The starting design was an 83-residue minibinder that laid two helices against its target, an SMI1/KNR4 family protein from Pasteurellaceae.

Starting binder: SEEERNYQDQISRVERMYDADSAYYAYVEVKYRAKRRELRENKGSSKEKREEIEEEIQELIDLLFYTEKMLKRFSEALKELRS

Target: MRNTFKIYPNDKLPKQFKFPDYYLKLSRNLDDINKIEYFPWWFEDAEDDIDSYIKILKRLTGVDYLISFARNGDWAACFKITDFSGDPRVYVYDLGNKNNNYEYNDFNDWLQSEMKNIL

Predicted complex (target, then binder):
Amino acid sequence: MRNTFKIYPNDKLPKQFKFPDYYLKLSRNLDDINKIEYFPWWFEDAEDDIDSYIKILKRLTGVDYLISFARNGDWAACFKITDFSGDPRVYVYDLGNKNNNYEYNDFNDWLQSEMKNIL
Amino acid sequence: SEEERNYQDQISRVERMYDADSAYYAYVEVKYRAKRRELRENKGSSKEKREEIEEEIQELIDLLFYTEKMLKRFSEALKELRS
């Protein structure tokens, strides 16, 4: 059973960018997610070539500096790596139709909302 | 047991993800082929029109790339879960 995922190392990101604390916890132990029967999001492993990934997401979403941290079919949940708040906003895009998108104030809000959608 | 139910639930969860992305891949591939035909039919059109079509093709290529990548990851996860 998949229990961890790779995150981008700090030397690939702006110095001021910080991943949410609970996202970091999940990267080391996915048990809380793995026991949720119908949770539809797959947490992505970091890609070796972050710049190519950002460029592609910019093309599909129209928004620069996005990295996708989770996928659900054609939907991607993303952080903007220029968000230096210490708890970055979450941007959710339909990669096939970028006009269909949502935002959440932070990772925990996104996660709580997505858990409620399956109940 | 709870452990057995959780294990079966995880297999089913990844299977649903795979099935959804497989259907999406097929859908995008159809759109890609149709857009390629449109470019051929617009060979004599303005540069602006042809460039618009080419940009749409590139977006479809990007979607196929990401969807195929996800299908591979789900396939590997299922292989591991079923072993």

The first helix followed the target loop from Glu37 to Trp42, with binder Arg13 and Arg16 hydrogen bonding to its backbone. The second lay against the target helix bearing Tyr53, Ile56, Arg59 and Leu60. Binder Met17, Met70, Phe74 and Ala77 gathered around target Trp42. All structures and binding outcomes described here were computed, and none has been measured.

## Variant 1: Asn6Gln

Bearing the Asn6Gln swap, the binder was predicted to bind the target more strongly. Asn6, early in the first helix, only grazed target Met1, and the longer glutamine found no lasting partner. Elsewhere, binder Arg16 gained a salt bridge to target Glu37, while binder Lys69 stopped packing against target Glu47. The contacts at position 6 itself did not explain the gain. This variant became the running best, the base for further swaps.

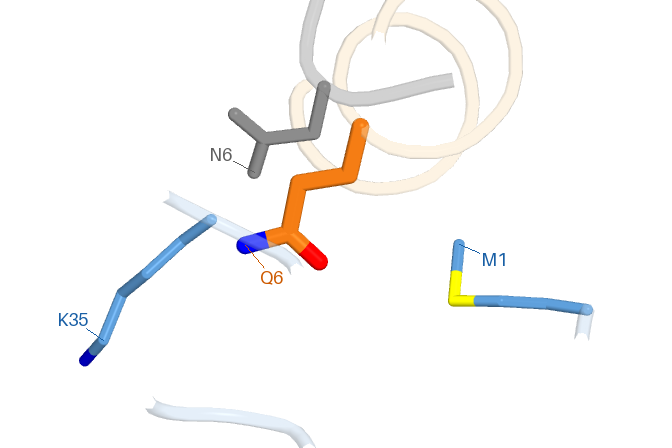
Asn6Gln near target Met1 and Lys35, with the old side chain in gray, the new one in orange and target residues in blue. Here and below, any dashes link polar atoms that lie close in one sampled model; the discussion ignores those that don't recur across predictions.

## Variant 2: Phe65Asn

With Phe65Asn, the binder ranked far below the running best in predicted binding. Phe65, on the second helix, had rested against target Tyr53 and Ile56, and the variant could not be placed reliably on the target. A small polar amide was probably a poor substitute for an aromatic ring on this hydrophobic patch. Phe65 stayed.

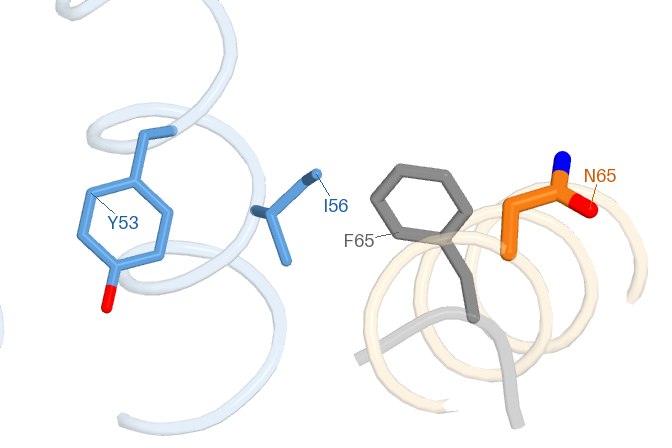
Phe65Asn beside target Tyr53 and Ile56.

## Variant 3: Asp9Ile

For Asp9Ile, the computed outcome was a tighter binder than the running best. Asp9, on the first helix, had held its negative charge close to that of target Glu37. Isoleucine still leaned on Glu37 but carried no charge, so the gain plausibly came from relieving repulsion while preserving contact. The swap was carried forward alongside Asn6Gln.

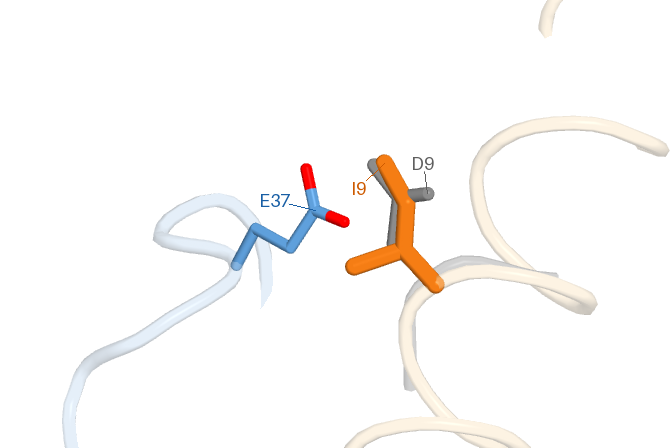
Asp9Ile beside target Glu37.

## Variant 4: Gln6Asp, Gln10Asn and Met17Leu

Once Gln6Asp, Gln10Asn and Met17Leu were introduced, the design became a much weaker binder in the model. Gln10 had packed against target Met1 and Asn34 and hydrogen bonded to the Asn34 backbone, whereas the shorter asparagine scarcely reached either. Asp6 had no stable contact, Leu17 kept methionine's contacts with target Pro40 and Trp42, and binder Tyr7 lost target Met1. Lost reach at position 10 may have mattered, but no swap was isolated. All were dropped.

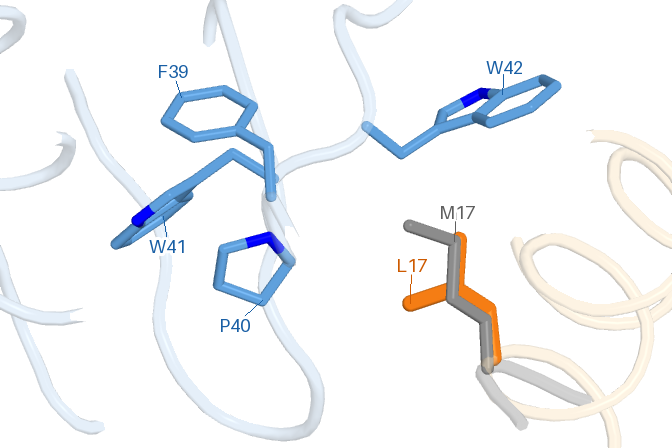
Met17Leu with target Phe39, Pro40, Trp41 and Trp42.

## Variant 5: Lys69Tyr

In the presence of Lys69Tyr, predicted binding appeared greatly diminished. Lys69, on the second helix, had formed salt bridges with target Glu44 and Glu47 and touched Tyr53. Tyrosine packed against and hydrogen bonded to Glu47, but offered no charge, and binder Arg73 also lost its bridge to that residue. This acidic patch seemed to favor a positive partner, and lysine was retained.

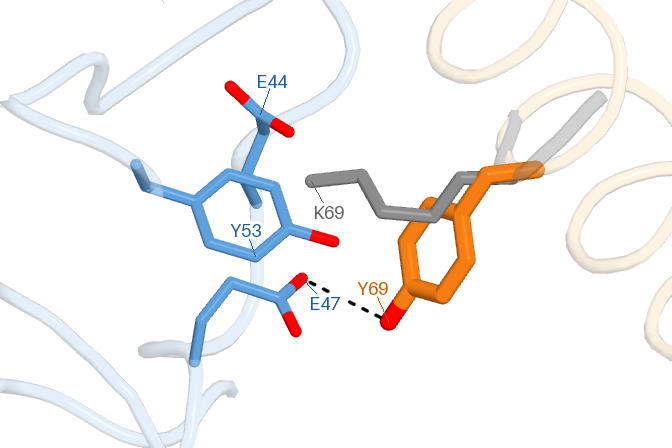
Lys69Tyr with target Glu44, Glu47 and Tyr53.

## Variant 6: Ala77Trp

Judged against the running best, the Ala77Trp variant's modelled hold on the target was much looser. Ala77, late in the second helix, sat against target Trp42. Tryptophan kept that contact and also reached target Met1 and Arg2. Among other shifts, binder Gln10 exchanged its bond to the target Asn34 backbone for another to the same residue, and binder Leu81 lost target Met1. The bulky ring probably disturbed the surrounding fit despite its added contacts, and it was discarded.

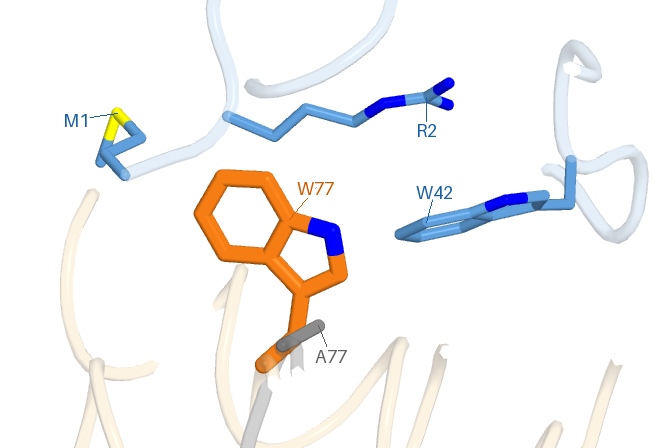
Ala77Trp with target Met1, Arg2 and Trp42.

## Variant 7: Tyr7Arg, Met70Asp and Arg73Glu

Bearing Tyr7Arg, Met70Asp and Arg73Glu, the binder was expected to bind far less strongly. Tyr7 had touched target Met1, Met70 had packed against target Trp42 and Arg71, and Arg73 had paired with target Glu47. No dependable binding arrangement emerged for the variant. Lost hydrophobic packing and a charge reversal facing a glutamate were both plausible causes, though they could not be separated. None of the swaps was kept.

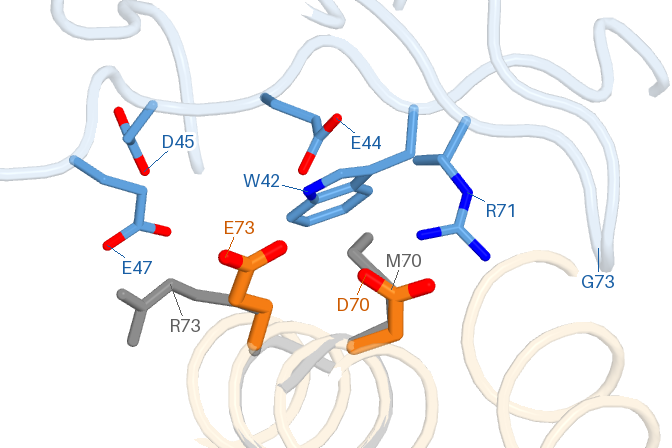
Met70Asp and Arg73Glu laid onto the earlier design's pose, near target Trp42, Glu44, Glu47 and Arg71.

## Variant 8: Gln10Asn, Arg16Trp and Arg73Tyr

With Gln10Asn, Arg16Trp and Arg73Tyr, the binder fell far below the running best in predicted affinity. Asn10 kept target Met1 but lost Asn34. Trp16 lay against target Pro40, giving up arginine's bond to the Glu37 backbone and its contact with Tyr38. Tyr73 touched target Trp42 and replaced the Glu47 salt bridge with a hydrogen bond. New bonds from binder Gln6 and Arg13 to target Asn34 apparently did not offset the combined losses, and the variant was set aside.

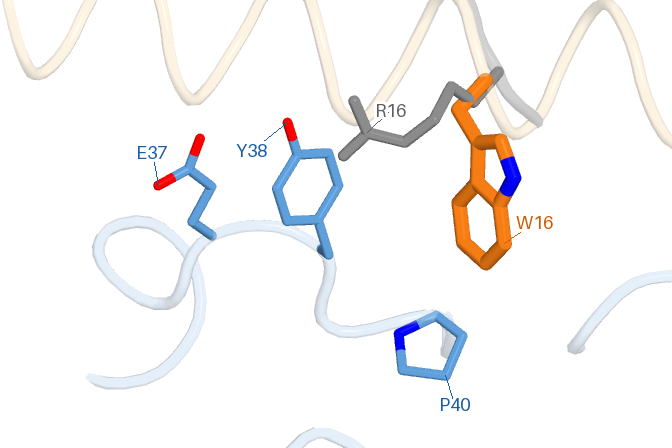
Arg16Trp with target Glu37, Tyr38 and Pro40.

## Variant 9: Ala77Leu

Ala77Leu gave a binder computed to be looser than the running best. Leucine still met target Trp42, and binder Arg13 gained a bond to the backbone of target Ile36, but binder Gln10 lost its bond to the backbone of target Asn34. The penalty was milder than with tryptophan, suggesting a tight space in which added bulk became progressively more costly. Alanine remained.

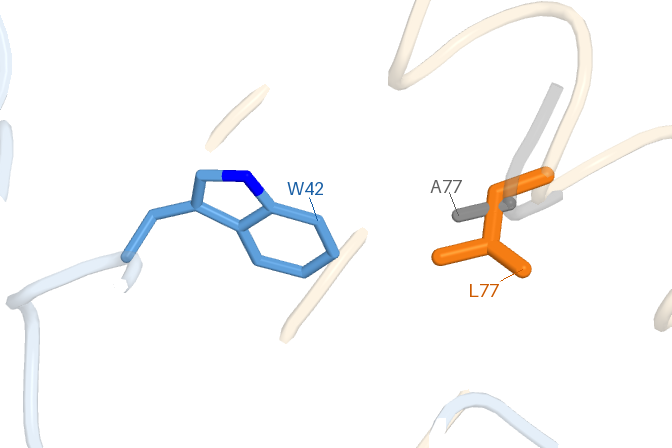
Ala77Leu beside target Trp42.

## Variant 10: Gln58Tyr

Once Gln58Tyr was introduced, the design was predicted to become a tighter binder. Both side chains packed against target Arg59 from the second helix, but with tyrosine present, binder Glu55 gained a salt bridge to that arginine and binder Glu59 also touched it. The broad ring may have steadied the flexible arginine near these acidic partners. Tyr58 joined the running best.

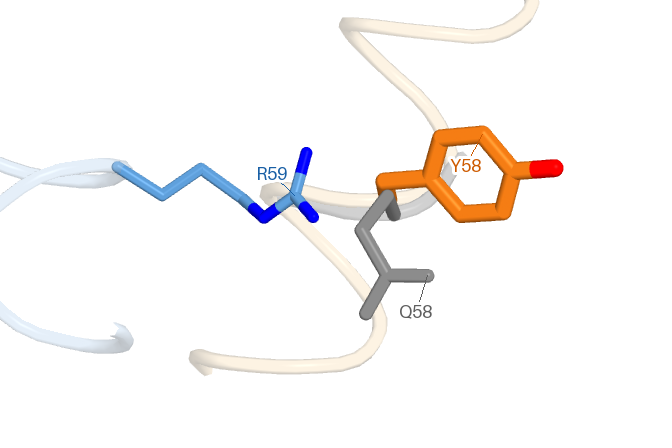
Gln58Tyr beside target Arg59.

## Variant 11: Ser12Arg, Ala20Tyr and Met70Asp

In the presence of Ser12Arg, Ala20Tyr and Met70Asp, modelled binding appeared diminished. Arg12 turned serine's contact with target Glu37 into a salt bridge, and Tyr20 reached target Gly73 and Asp74, which alanine had not. Asp70 formed a salt bridge with target Arg71, but lost Trp42 and approached the like charge of Glu44. Binder Tyr66 also shifted, losing its bond to target Ser68. The new pairings seemingly could not cover the combined costs, and the running best stood.

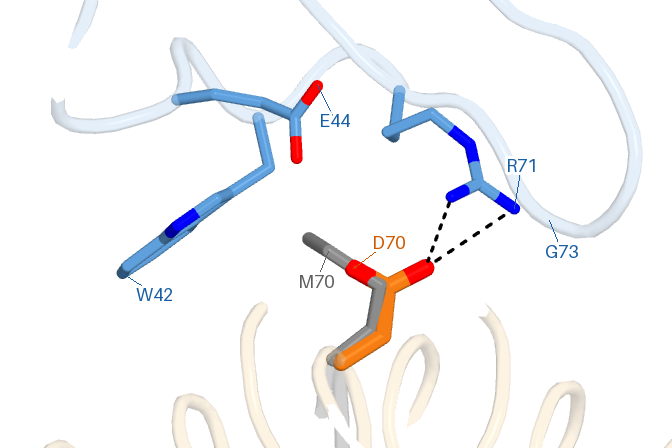
Met70Asp with target Trp42, Glu44, Arg71 and Gly73.

## Variant 12: Glu59Leu, Glu80Asp and Leu81Phe

Judged against the running best, the variant with Glu59Leu, Glu80Asp and Leu81Phe had a far looser predicted hold. Leu59 and Phe81 preserved the contacts with target Arg59 and Met1, respectively, while Asp80 lost only a glancing touch on Met1. Elsewhere, binder Gln10 lost its bond to the target Asn34 backbone, and binder Tyr66 and Ala77 stopped packing against target Glu44 and Trp42, respectively. The harm may have been indirect and could not be assigned to one swap. All were dropped.

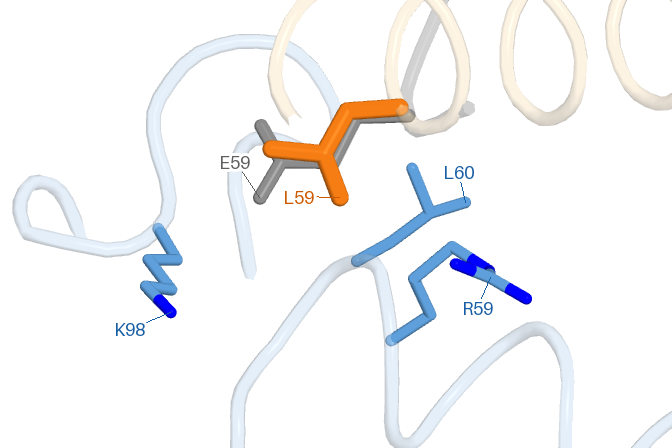
Glu59Leu with target Arg59, Leu60 and Lys98.

## Variant 13: Met70Asp

Bearing Met70Asp alone, the binder was predicted to bind much less strongly. Methionine had lain against target Trp42, Glu44 and Arg71, and without it the binder's placement was uncertain. Here the swap was isolated. A short, charged side chain probably could neither cover the tryptophan ring nor sit comfortably beside the glutamate. Met70 was kept.

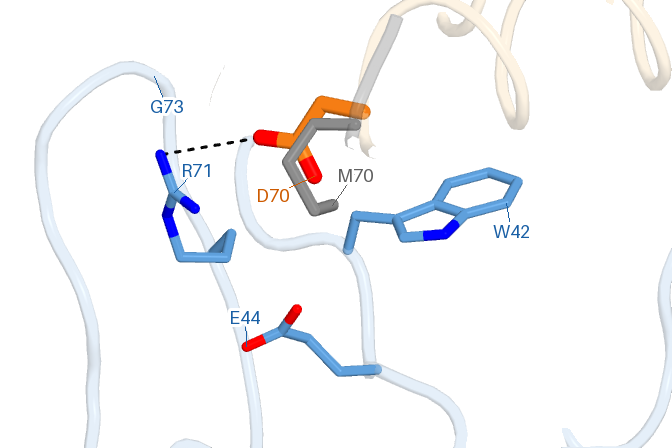
Met70Asp among target Trp42, Glu44, Arg71 and Gly73.

## Variant 14: Gln6Asp, Gln10Asn and Met70Asp

With Gln6Asp, Gln10Asn and Met70Asp, the binder ranked far below the running best in computed binding. Gln6 had only brushed target Met1, but Gln10 had bonded to the target Asn34 backbone and Met70 had packed against target Trp42. The modelled complex was too uncertain to show new contacts. Since Met70Asp alone caused a large loss, this discarded variant revealed little about the other swaps.

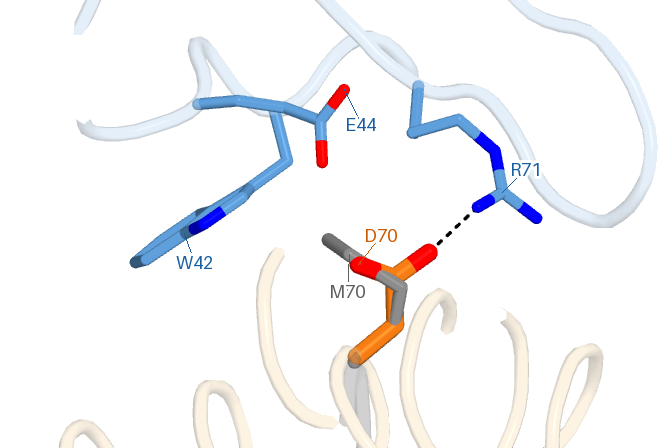
Met70Asp beside target Trp42, Glu44 and Arg71.

## Variant 15: Ala20Tyr

For Ala20Tyr, the predicted outcome was a much looser binder than the running best. Ala20, on the first helix, had no regular partner, whereas tyrosine rested on target Gly73 and hydrogen bonded to Asp74. These contacts looked favorable and did not account for the loss. The running best was unchanged.

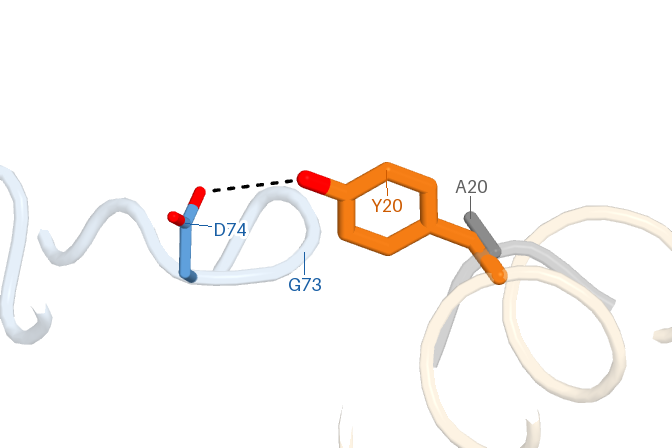
Ala20Tyr with target Gly73 and Asp74.

## Variant 16: Ala20Tyr, Tyr58Gln and Tyr66Leu

Once Ala20Tyr, Tyr58Gln and Tyr66Leu were introduced, the design became a tighter binder in the predictions. Tyr20 again met target Gly73 and Asp74. Gln58 still touched target Arg59, although binder Glu55 and Glu59 lost their contacts with it. Tyr66 had hydrogen bonded to target Glu44 and Ser68 and packed against Glu44, Tyr53, Arg71 and Leu95. The smaller leucine settled on target Tyr53 and Ile56, while binder Phe65 lost Tyr53.

Leucine may have suited that hydrophobic patch or helped the binder accommodate Tyr20. However, Tyr66Leu was never tried alone, so the gain belonged to the combination. All three swaps were kept.

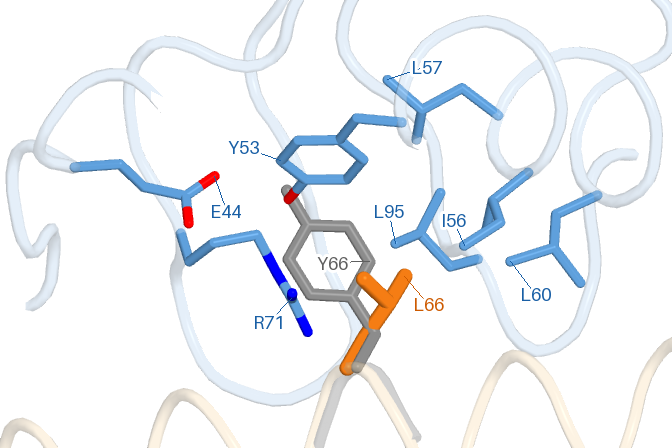
Tyr66Leu with target residues including Glu44, Tyr53, Ile56, Arg71 and Leu95.

## The resulting design

Variant 16 was the best overall, with far stronger predicted binding than the start and a confidently modelled interface. It carried Asn6Gln, Asp9Ile, Ala20Tyr and Tyr66Leu, with position 58 back at its original glutamine.

Final binder: SEEERQYQIQISRVERMYDYDSAYYAYVEVKYRAKRRELRENKGSSKEKREEIEEEIQELIDLLFLTEKMLKRFSEALKELRS

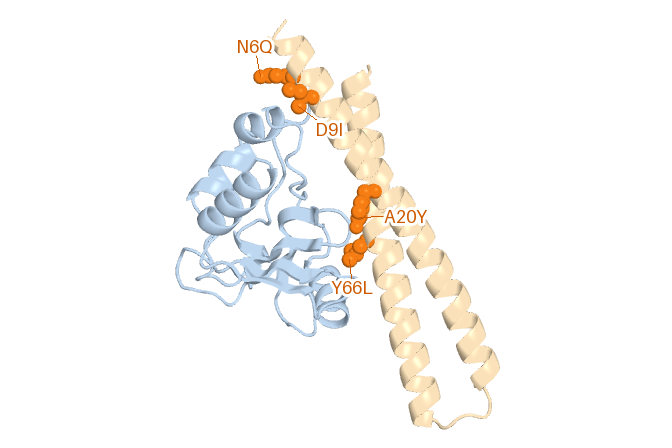
The final complex, with the target in pale blue, the binder in pale orange and side chains that differ from the start as orange spheres.

The predictions favored hydrophobic cover for target Trp42, supplied by binder Met17, Met70 and Phe74, with a small alanine at 77. The target helix around Tyr53, Ile56 and Leu60 was likewise met by nonpolar binder residues, Leu63, Phe65 and Leu66. Around these patches, binder Gln10, Arg13 and Arg16 offered long side chains that hydrogen bonded to the target backbone. Charges were best kept complementary, with binder Lys69 facing target Glu47, binder Asp62 facing target Arg59, and an uncharged residue at binder position 9 beside target Glu37.

The predictions disfavored aspartate at binder positions 9 and 70, a small polar residue at 65, loss of the positive charge at 69 and bulk at 77. Shortening Gln10 was also suspect, though tested only in combinations. Tyrosine at 58 helped alone but proved dispensable, while tyrosine at 20 was favored only together with Gln58 and Leu66.